The target was a NarL/FixJ family DNA-binding response regulator from Flavobacteriales: MFSKILIAEDHESSNFSVQKVLEDLAISNVGHVYYCDDAFEKLKKSLTSKFPYEVLITDLSFEEDHKKQLIKDGKELVKCCRDLCPELKVIVFSGEHRIGVIDLLFKEFGINAYVKKARSDSKELKKAIEAVYNGDTYISHDLKLPIKSANTIEFSNYDITLLKLLSDGILQKNIPKKLQEQNIYPNSLSSVEKRINAMKLALAVKNTEELIASSKNIGII

The starting design was a 65-residue minibinder: MREPTSIRVGFSDDGNRVLVIFEFADGHFLAASRLVDDPDHSFTIETMEAGTPEEAFEAFRARYR

A model of the two together, with the target as the first chain:
């Protein structure tokens, strides 16, 4: 397991959650900073020691306060730290949910994991740390992004059928019955809801109305 | 409009655009994009030719690096 971790987080509640997960993993050598500039300097200083930081866990958004910062946000911090220490493992722990932004973090910034801040994110953060230690990448399962080689999803005939039913005004709760009548599988409510949510993420839309409108505008339906 | 044989959705390399590629039975592709934050969710459409859907998508994605 990793022995030395740096945390860049400006919210105390989130910082306590991260430190509790690290404590559960028996990781005792943890640095914490509130500002991006301090994270960069702490990493730089550690590189001249016998035991440098192995992992950076960072938010994307940092509140600007009375202290002027050269490194303004977590994306800039990751870039600076990656340039300084190419071997550093990077885990982003953030409220950002836009798939295009998250995909960019993997492809251009070379992050190793992304964990969405949520009520039950401790399990996902633990899985991310374990996966990254094993040389894998990790994304919170809520996001379900393909990592690296598959930046696309294919809309199947099943997906188009769901979109057509929604466009016809069929409520999500009633779609399973329509699918059952046509012997179309999967036809459980949970499977239908899960797939509709995946399509909303792929098209970067917030709700079913936008999903239908976007799908009609481009001609998927 | 003819029915596409394939519909593929992804993001531009800069992460700012949603990309859609339609493949048709005659082998041509229709490509479209919109800004992720577009308030009207409006797509810009163009036709492209490529040997495979993967080639079309890679070329289209790279336009927005």
């Amino acid at each position: 397991m990793f022995s030395k971790i740096l945390i860049a987080e400006d919210h105390e509640s989130s910082n306590f959650s991260v430190q509790k997960v690290l404590e559960d993993l028996a990781i005792s050598n943890v640095g914490h900073v509130y500002y991006c500039d301090d994270a960069f300097e702490k990493l730089k200083k550690s590189l001249t020691s016998k035991f440098p930081y192995e992992v950076l866990i960072t938010d994307l958004s940092f509140e600007e306060d009375h202290k002027k910062q050269l490194i303004k946000d977590g994306k800039e911090l990751v870039k600076c730290c990656r340039d300084l220490c190419p071997e550093l493992k990077v885990i982003v722990f953030s409220g950002e949910h836009r798939i295009g932004v998250i995909d960019l973090l993997f492809k251009e910034f070379g992050i190793n994991a992304y964990v969405k801040k949520a009520r039950s994110d401790s399990k996902e953060l633990k899985k991310a740390i374990e996966a990254v230690y094993n040389g894998d990448t990790y994304i919170s399962h809520d996001l379900k992004l393909p990592i690296k080689s598959a930046n696309t999803i294919e809309f199947s005939n099943y997906d188009i059928t769901l979109l057509k039913l929604l466009s016809d005004g069929i409520l999500q709760k009633n779609i399973p019955k329509k699918l059952q009548e046509q012997n179309i599988y999967p036809n459980s409510l949970s499977s239908v809801e899960k797939r509709i949510n995946a399509m909303k993420l792929a098209l970067a839309v917030k709700n079913t109305e936008e999903l239908i409108a976007s799908s009609k505008n481009i001609g998927i339906i | 409009m003819r029915e596409p044989t394939s519909i593929r959705v992804g993001f531009s390399d800069d992460g700012n655009r949603v990309l859609v590629i339609f493949e048709f039975a005659d082998g041509h592709f229709l490509a479209a994009s919109r800004l992720v934050d577009d308030p009207d969710h409006s797509f810009t459409i163009e036709t492209m030719e490529a040997g495979t859907p993967e080639e079309a998508f890679e070329a289209f994605r790279a336009r927005y690096r």

The site combined an extended target loop, around Thr152 to Phe155, with a largely helical surface bearing Ala202, Leu203, Glu210, Asn217 and Ile218. The binder's first strand paired with that loop through backbone hydrogen bonds, Ile7 to target Phe155 and Val9 to target Ile153, while neighboring strands and a loop covered the helical surface. All structures here were computed, so every effect on binding is a prediction rather than a measurement.

## Candidate 1: V9F+R61M

Binder Val9 rested against target Phe155, Ala202 and Leu203, and Arg61 lay near the like charge of target Lys107. Together, V9F+R61M lowered predicted affinity. The candidate could not be placed reliably on the target. Phenylalanine may have suited the valine's niche poorly, although its effect was not separated from that of R61M.

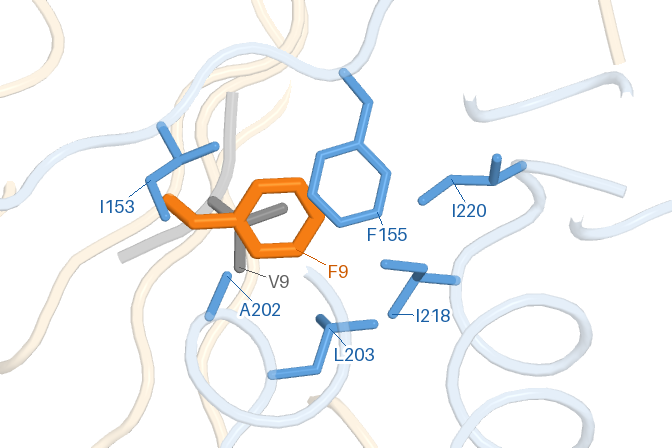
V9F, with the old side chain in gray, the new one in orange, and target residues including Phe155, Ala202 and Leu203 in blue. Throughout, dashed lines are the polar contacts of just the one model drawn; the discussion ignores those that don't recur across predictions.

## Candidate 2: G10F+H41Y

Gly10, in the binder's first strand, grazed target Asn151 and Thr152, while His41, in a loop, touched target Glu210. Making both aromatic gave a poorer predicted binder. Its position on the target was uncertain, so no contacts could explain the loss.

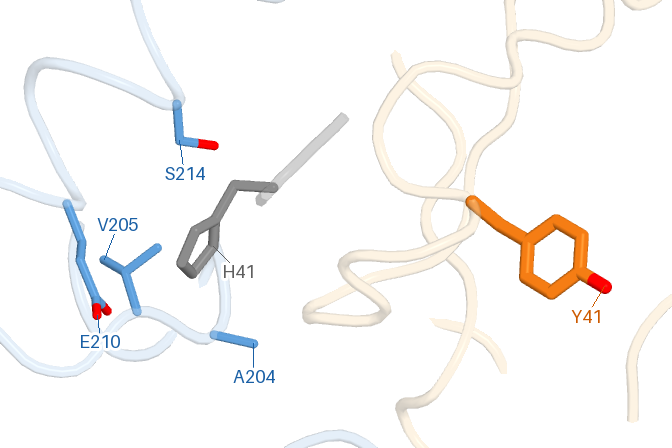
H41Y, overlaid on the earlier pose, near target Val205, Glu210 and Ser214.

## Candidate 3: R8T+V36Q

This pair replaced binder Arg8, a strand residue lying against target Thr152, and Val36, a loop residue against target Ala204. It was expected to hurt binding. No dependable arrangement emerged, though shortening one side chain and making the other polar could have weakened both contacts.

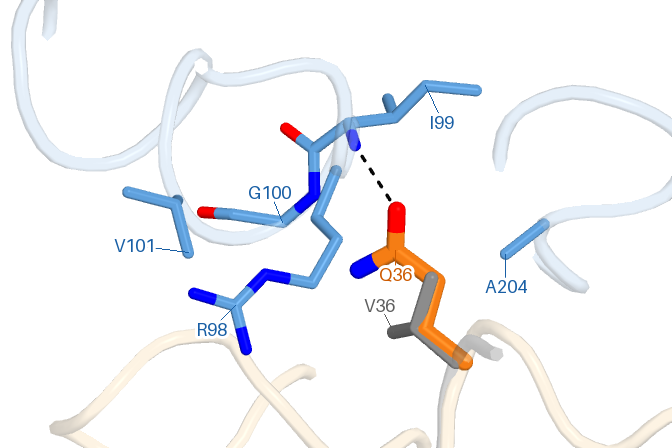
V36Q, with target Arg98, Ile99, Val101 and Ala204.

## Candidate 4: I7Y+G10W

Both mutations fell in the binder's pairing strand, where Ile7 touched target Phe155 and Ile220, and Gly10 brushed target Asn151 and Thr152. Predicted affinity was far lower, and modeling gave no convincing complex. Two bulky rings may have kept the strand from approaching the target backbone.

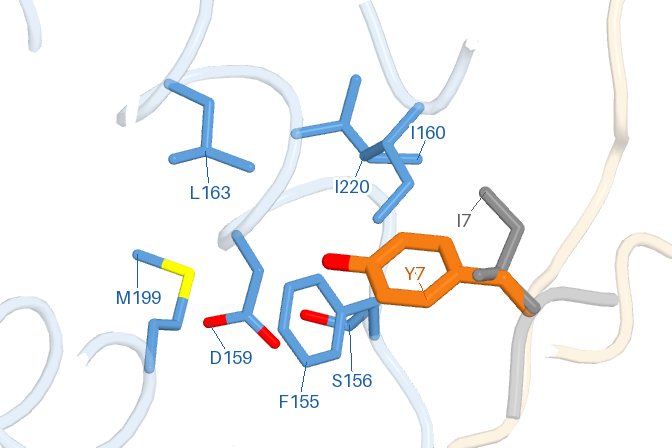
I7Y, superimposed on the earlier pose, among target Phe155, Ile160, Leu163 and Ile220.

## Candidate 5: H41F+Y64F

Binder His41 lay against target Glu210, whereas Tyr64, in the helix, made no lasting target contact. Changing both to phenylalanine was predicted to stabilize the complex, and this candidate replaced the starting design as the running best.

Phe41 contacted target Val205, Glu210, Ala213 and Ser214. Target Asn217 now formed backbone hydrogen bonds with binder Asp40 and Phe41 instead of Phe43, and binder Ser6 lost its bond to target Glu154. Since Phe64 stayed out of contact, broader packing at position 41 was the likelier cause, though it was not tested alone. Tyrosine had brought no gain there in candidate 2, perhaps because of its hydroxyl or the accompanying G10F.

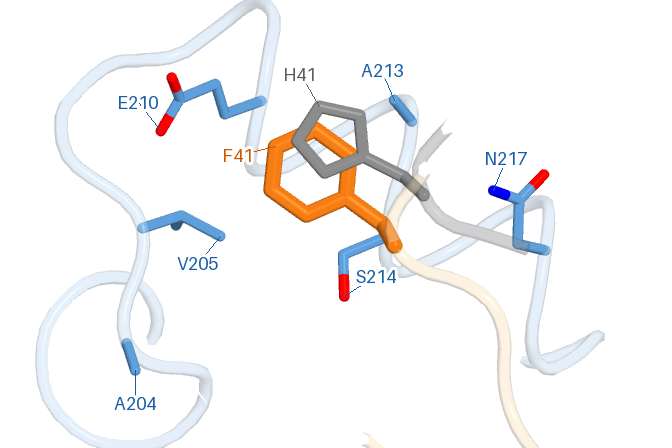
H41F, with target Val205, Glu210, Ala213, Ser214 and Asn217.

## Candidate 6: R8L+F43Y

In the new running best, Arg8 touched and hydrogen-bonded to target Thr152, and the loop residue Phe43 leaned on target Ile218. R8L+F43Y was predicted to diminish binding. Losing the arginine's hydrogen bond may have mattered, but the modeled complex was too uncertain to tell.

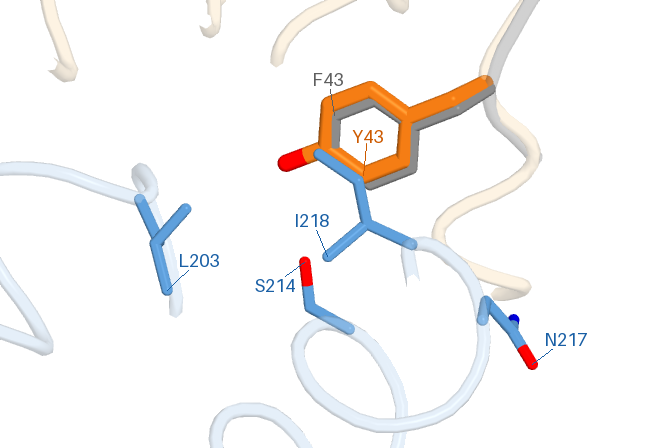
F43Y, overlaid on the earlier pose, beside target Ser214, Asn217 and Ile218.

## Candidate 7: S6R+R8L+F43Y

The same mutations of Arg8 and Phe43 were now joined by one at Ser6, a first-strand residue that only skimmed target Glu154. Predicted affinity was far higher than for the running best, and all three mutations were carried forward.

Arg6 formed a salt bridge with target Glu154, and Leu8 packed against that same glutamate. Tyr43 hydrogen-bonded to target Ser214 and also touched Asn217 and Ile218. Only S6R distinguished this candidate from the previous one, so it accounted for the reversal in this background. The charge pair probably secured the strand, letting the other two side chains settle into their contacts.

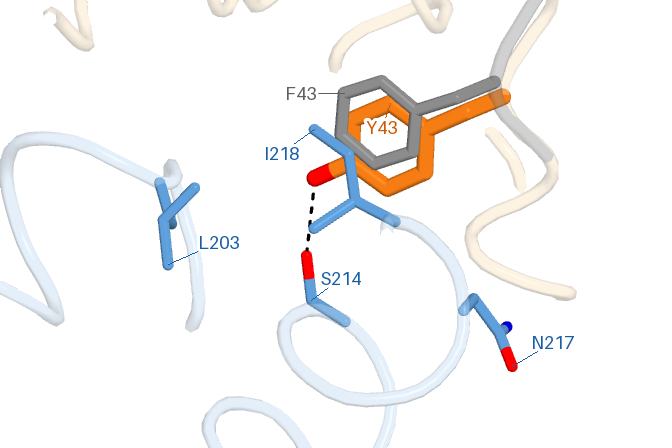
F43Y, with target Leu203, Ser214, Asn217 and Ile218.

## Candidate 8: L8R+F22L

Binder Leu8 lay against target Glu154, and Phe22, in the second strand, covered target Ile218 and Ile220. L8R+F22L was predicted to destabilize the complex. Arg8 regained its hydrogen bond to target Thr152, while Leu22 reached only Ile218. Elsewhere, binder Glu3 gained a salt bridge to target Lys164, and Ile7 met target Ile160. These additions apparently did not make up for the lost packing.

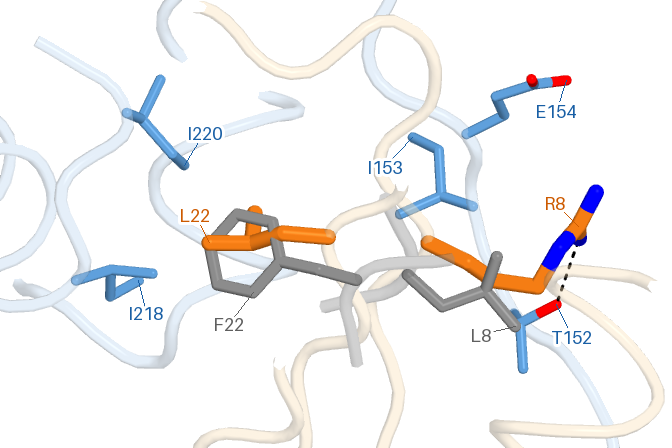
L8R+F22L, with target Thr152, Glu154, Ile218 and Ile220.

## Candidate 9: I7A+F11H+D26S

In the binder's first strand, Ile7 touched target Phe155, and Phe11 touched target Lys148 and Ala204. The loop residue Asp26 had no regular target partner. Mutating all three produced a much poorer predicted binder with no trustworthy placement. Removing two hydrophobic contacts from one strand was a plausible cause.

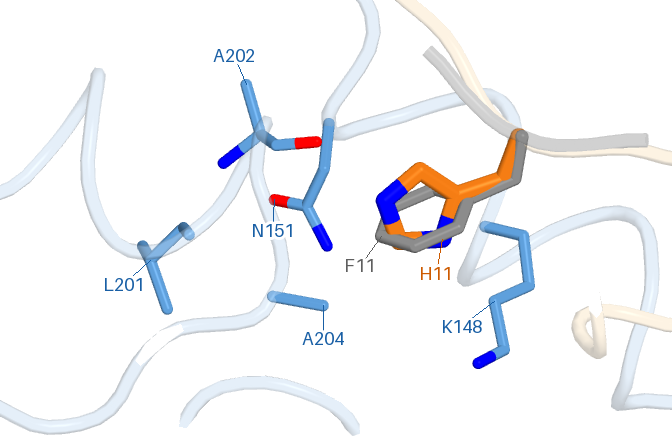
F11H, superimposed on the earlier pose, near target Lys148, Ala202 and Ala204.

## Candidate 10: I7A+F22L

This candidate trimmed binder Ile7, next to target Phe155, and Phe22, next to target Ile218 and Ile220. Its predicted affinity was lower. The binder shifted, bringing Glu3 into a salt bridge with target Lys164 and Pro4 against target Ile220, while Leu22 still reached both isoleucines. Ala7 kept the backbone hydrogen bond to Phe155 but lost the packing, suggesting that strand pairing benefited from side-chain support.

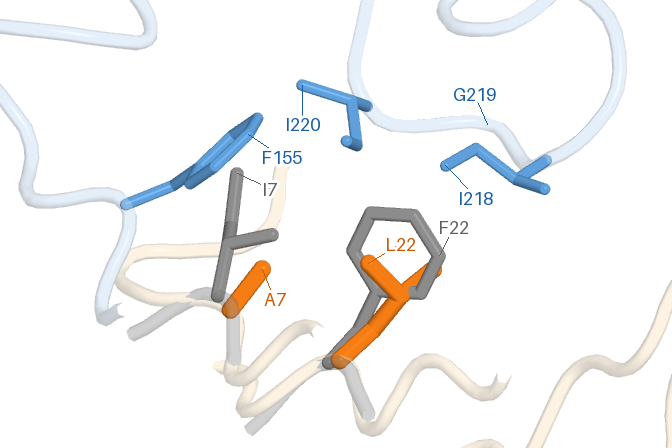
I7A+F22L, with the old binder overlaid on the new pose, near target Phe155, Ile218 and Ile220.

## Candidate 11: Y43K+I45M

Binder Tyr43 engaged target Ser214, Asn217 and Ile218, whereas Ile45, in the fourth strand, had no persistent target contact. Y43K+I45M was expected to hurt binding severely. No reliable complex was obtained, but a flexible, charged lysine would probably be a poor substitute for a ring lying on Ile218.

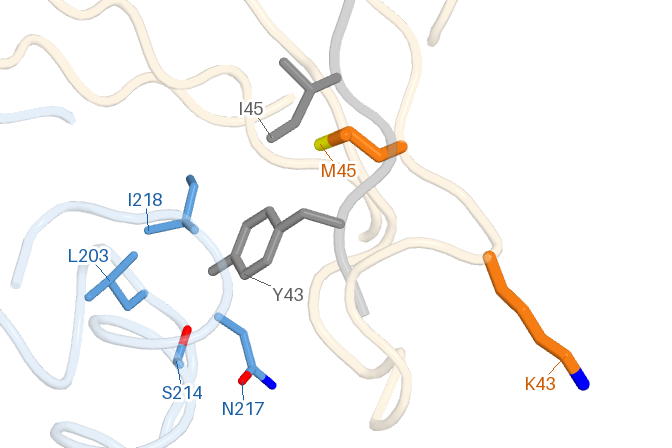
Y43K+I45M, placed on the earlier pose, beside target Ser214, Asn217 and Ile218.

## Candidate 12: I7A+F11H+N16S

Binder Ile7, on target Phe155, and Phe11, on target Lys148 and Ala204, were mutated again, this time with Asn16, a loop residue lacking stable target contacts. The combination was predicted to destabilize the complex greatly. The binder moved, Ala7 kept its backbone bond, and His11 hydrogen-bonded to the backbone of target Ala202. Ser16 remained unengaged. The new polar contact seemingly could not replace the hydrophobic packing lost at positions 7 and 11.

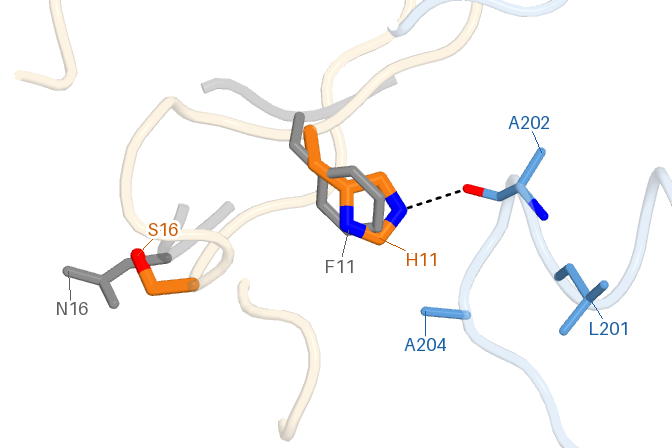
F11H+N16S, with the old binder overlaid on the new pose, near target Leu201, Ala202 and Ala204.

## Candidate 13: F22L+I45H

Binder Phe22 spanned target Ile218 and Ile220, while Ile45 had no consistent contact across the interface. F22L+I45H was predicted to boost binding, and the candidate became the running best.

His45 packed against target Ile218 and hydrogen-bonded to its backbone. Leu22 retained only Ile218, and binder Ile7 gained contact with target Ile160. Because F22L had appeared in two poorer predicted binders, the histidine, whose ring can both pack and hydrogen-bond, seemed the likelier contributor. Neither mutation was tested alone, however.

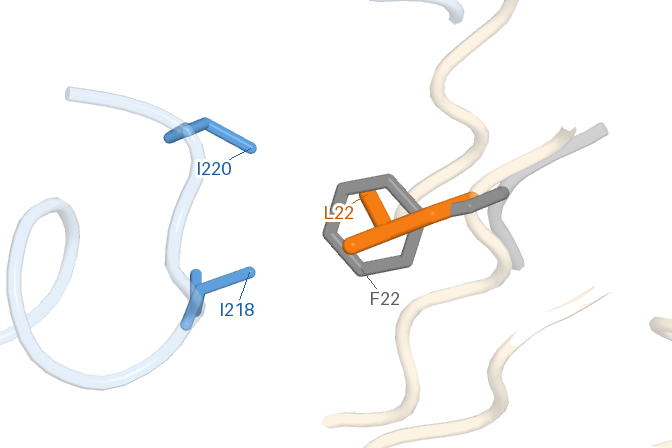
F22L, with target Ile218 and Ile220.

## Candidate 14: V9L+V18W

Two binder valines shared target Leu203: Val18 in the second strand, and Val9, which also touched Phe155 and Ala202. Enlarging both sharply lowered predicted affinity and left the binder's placement unresolved. There was probably too little room around Leu203 for the added bulk.

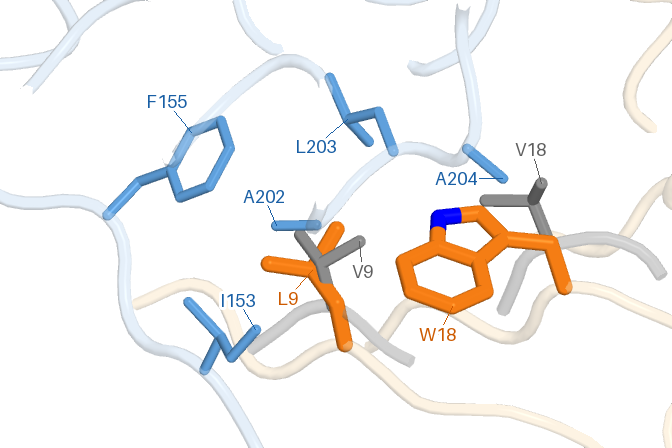
V9L+V18W, with target Phe155, Ala202 and Leu203.

## Candidate 15: R6Y+D40L

Binder Arg6 supplied the salt bridge to target Glu154, and Asp40 made a backbone hydrogen bond with target Asn217. R6Y+D40L was a far poorer predicted binder. Tyr6 still lay against Glu154 but offered no positive charge, and Leu40 scarcely reached Asn217. Losing polar links in two separate parts of the interface likely explained the drop.

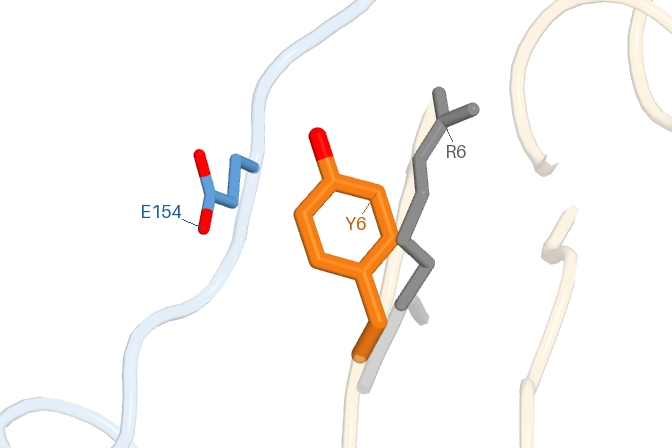
R6Y, beside target Glu154.

## Candidate 16: R6S+Y43F+F57W

Two reversions removed Arg6, paired with target Glu154, and Tyr43, bonded to target Ser214. A third mutation enlarged the helix residue Phe57, which touched target Thr152. The set was predicted to diminish binding greatly.

Ser6 had no lasting contact, and Phe43 lost Ser214. As the binder shifted, Asp40 and Phe41 lost their bonds to target Asn217, while Phe43 and His45 formed others to it. Trp57 hydrogen-bonded to Thr152. These replacements apparently counted for less than the salt bridge and the former loop contacts.

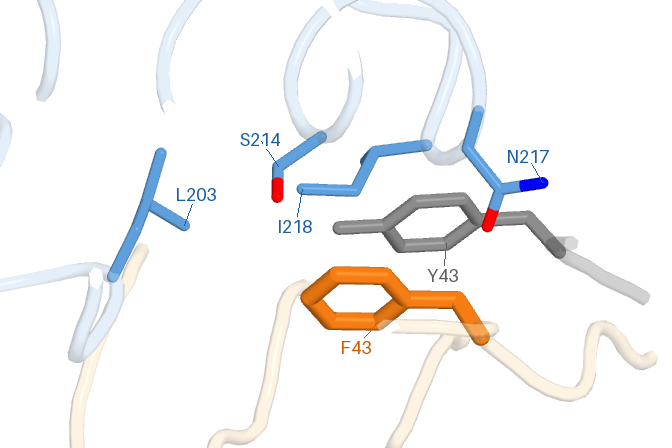
Y43F, with target Ser214, Asn217 and Ile218.

## Candidate 17: V9F+R61S

Binder Val9 sat among target Phe155, Ala202 and Leu203, and Arg61 by now hydrogen-bonded to the backbone of target Ala150. V9F+R61S was expected to hurt binding. Phe9 preserved the strand pairing but exchanged contact with Ala202 for target Ile218, and Ser61 lost touch with the target. Either the altered packing or the missing hydrogen bond could have been responsible.

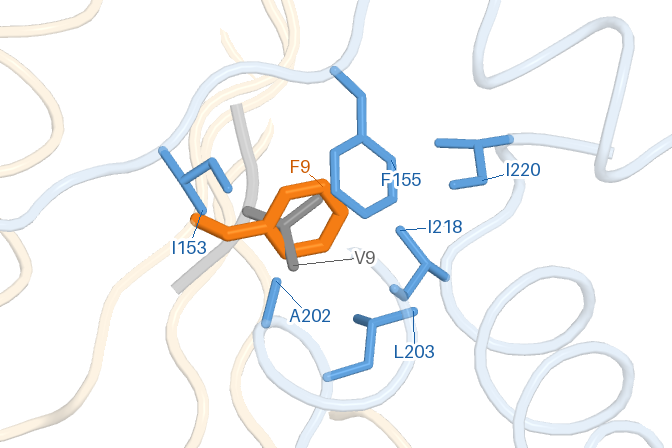
V9F, among target Phe155, Ala202, Leu203 and Ile218.

## Candidate 18: L8R+F11L

In the binder's first strand, Leu8 rested on target Glu154 and Phe11 on target Ala204. With L8R+F11L, predicted affinity was much lower. Arg8 bonded to target Thr152, Leu11 touched target Ile147 instead of Ala204, and the unmutated Arg6 lost its salt bridge. Part of the cost may therefore have been indirect, arising from a disturbed neighbor.

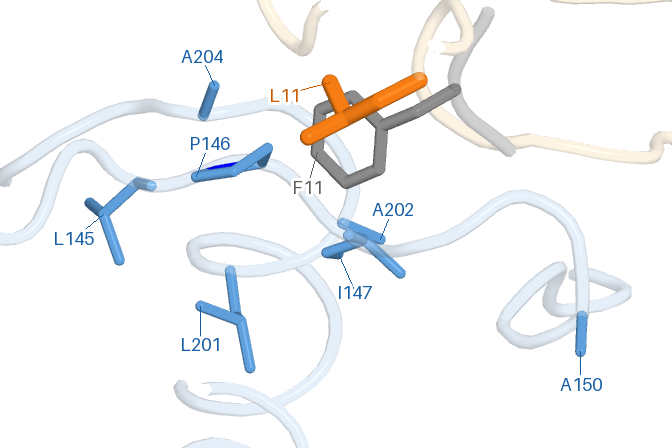
F11L, with target Ile147, Ala150, Ala202 and Ala204.

## The overall best and its lessons

Candidate 13 was the overall best, carrying S6R+R8L+F22L+H41F+F43Y+I45H+Y64F. It had a confidently modeled interface and far higher predicted affinity than the starting design.

Its sequence was: MREPTRILVGFSDDGNRVLVILEFADGHFLAASRLVDDPDFSYTHETMEAGTPEEAFEAFRARFR

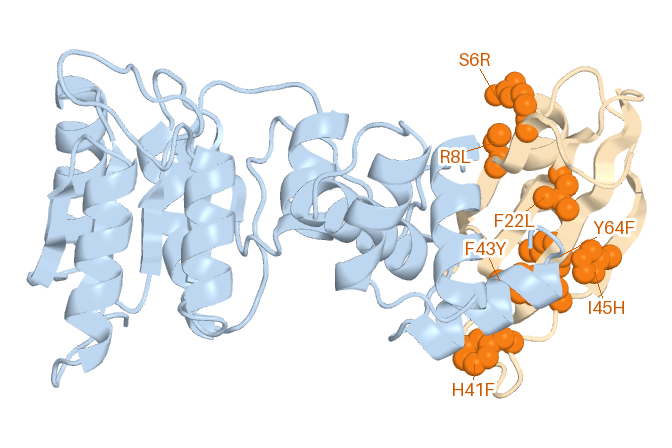
The final complex, with the target in pale blue, the binder in pale orange, and side chains that differ from the start as orange spheres.

The predictions favored a binder strand paired with target Ile153 and Phe155 and supported by hydrophobic side chains: isoleucine at 7, a compact valine at 9 and phenylalanine at 11. They also favored arginine at 6, opposite target Glu154, with leucine at 8 alongside it. S6R was the mutation most clearly isolated, and the other preferences were inferred from combinations.

On the target's helical surface, the predictions favored binder Phe41 against Val205 and Glu210, Tyr43 hydrogen-bonded to Ser214, and His45 bonded to the backbone of Ile218. Backbone hydrogen bonds tied binder positions 40 and 41 to target Asn217, while aliphatic side chains at 18, 20 and 22 covered target Leu203 and Ile218.

The combinations to avoid, by these predictions, were those that added bulk at binder positions 9, 10 or 18, gave up the packing of Ile7 or Phe11, put lysine at 43, or broke the salt bridge to target Glu154.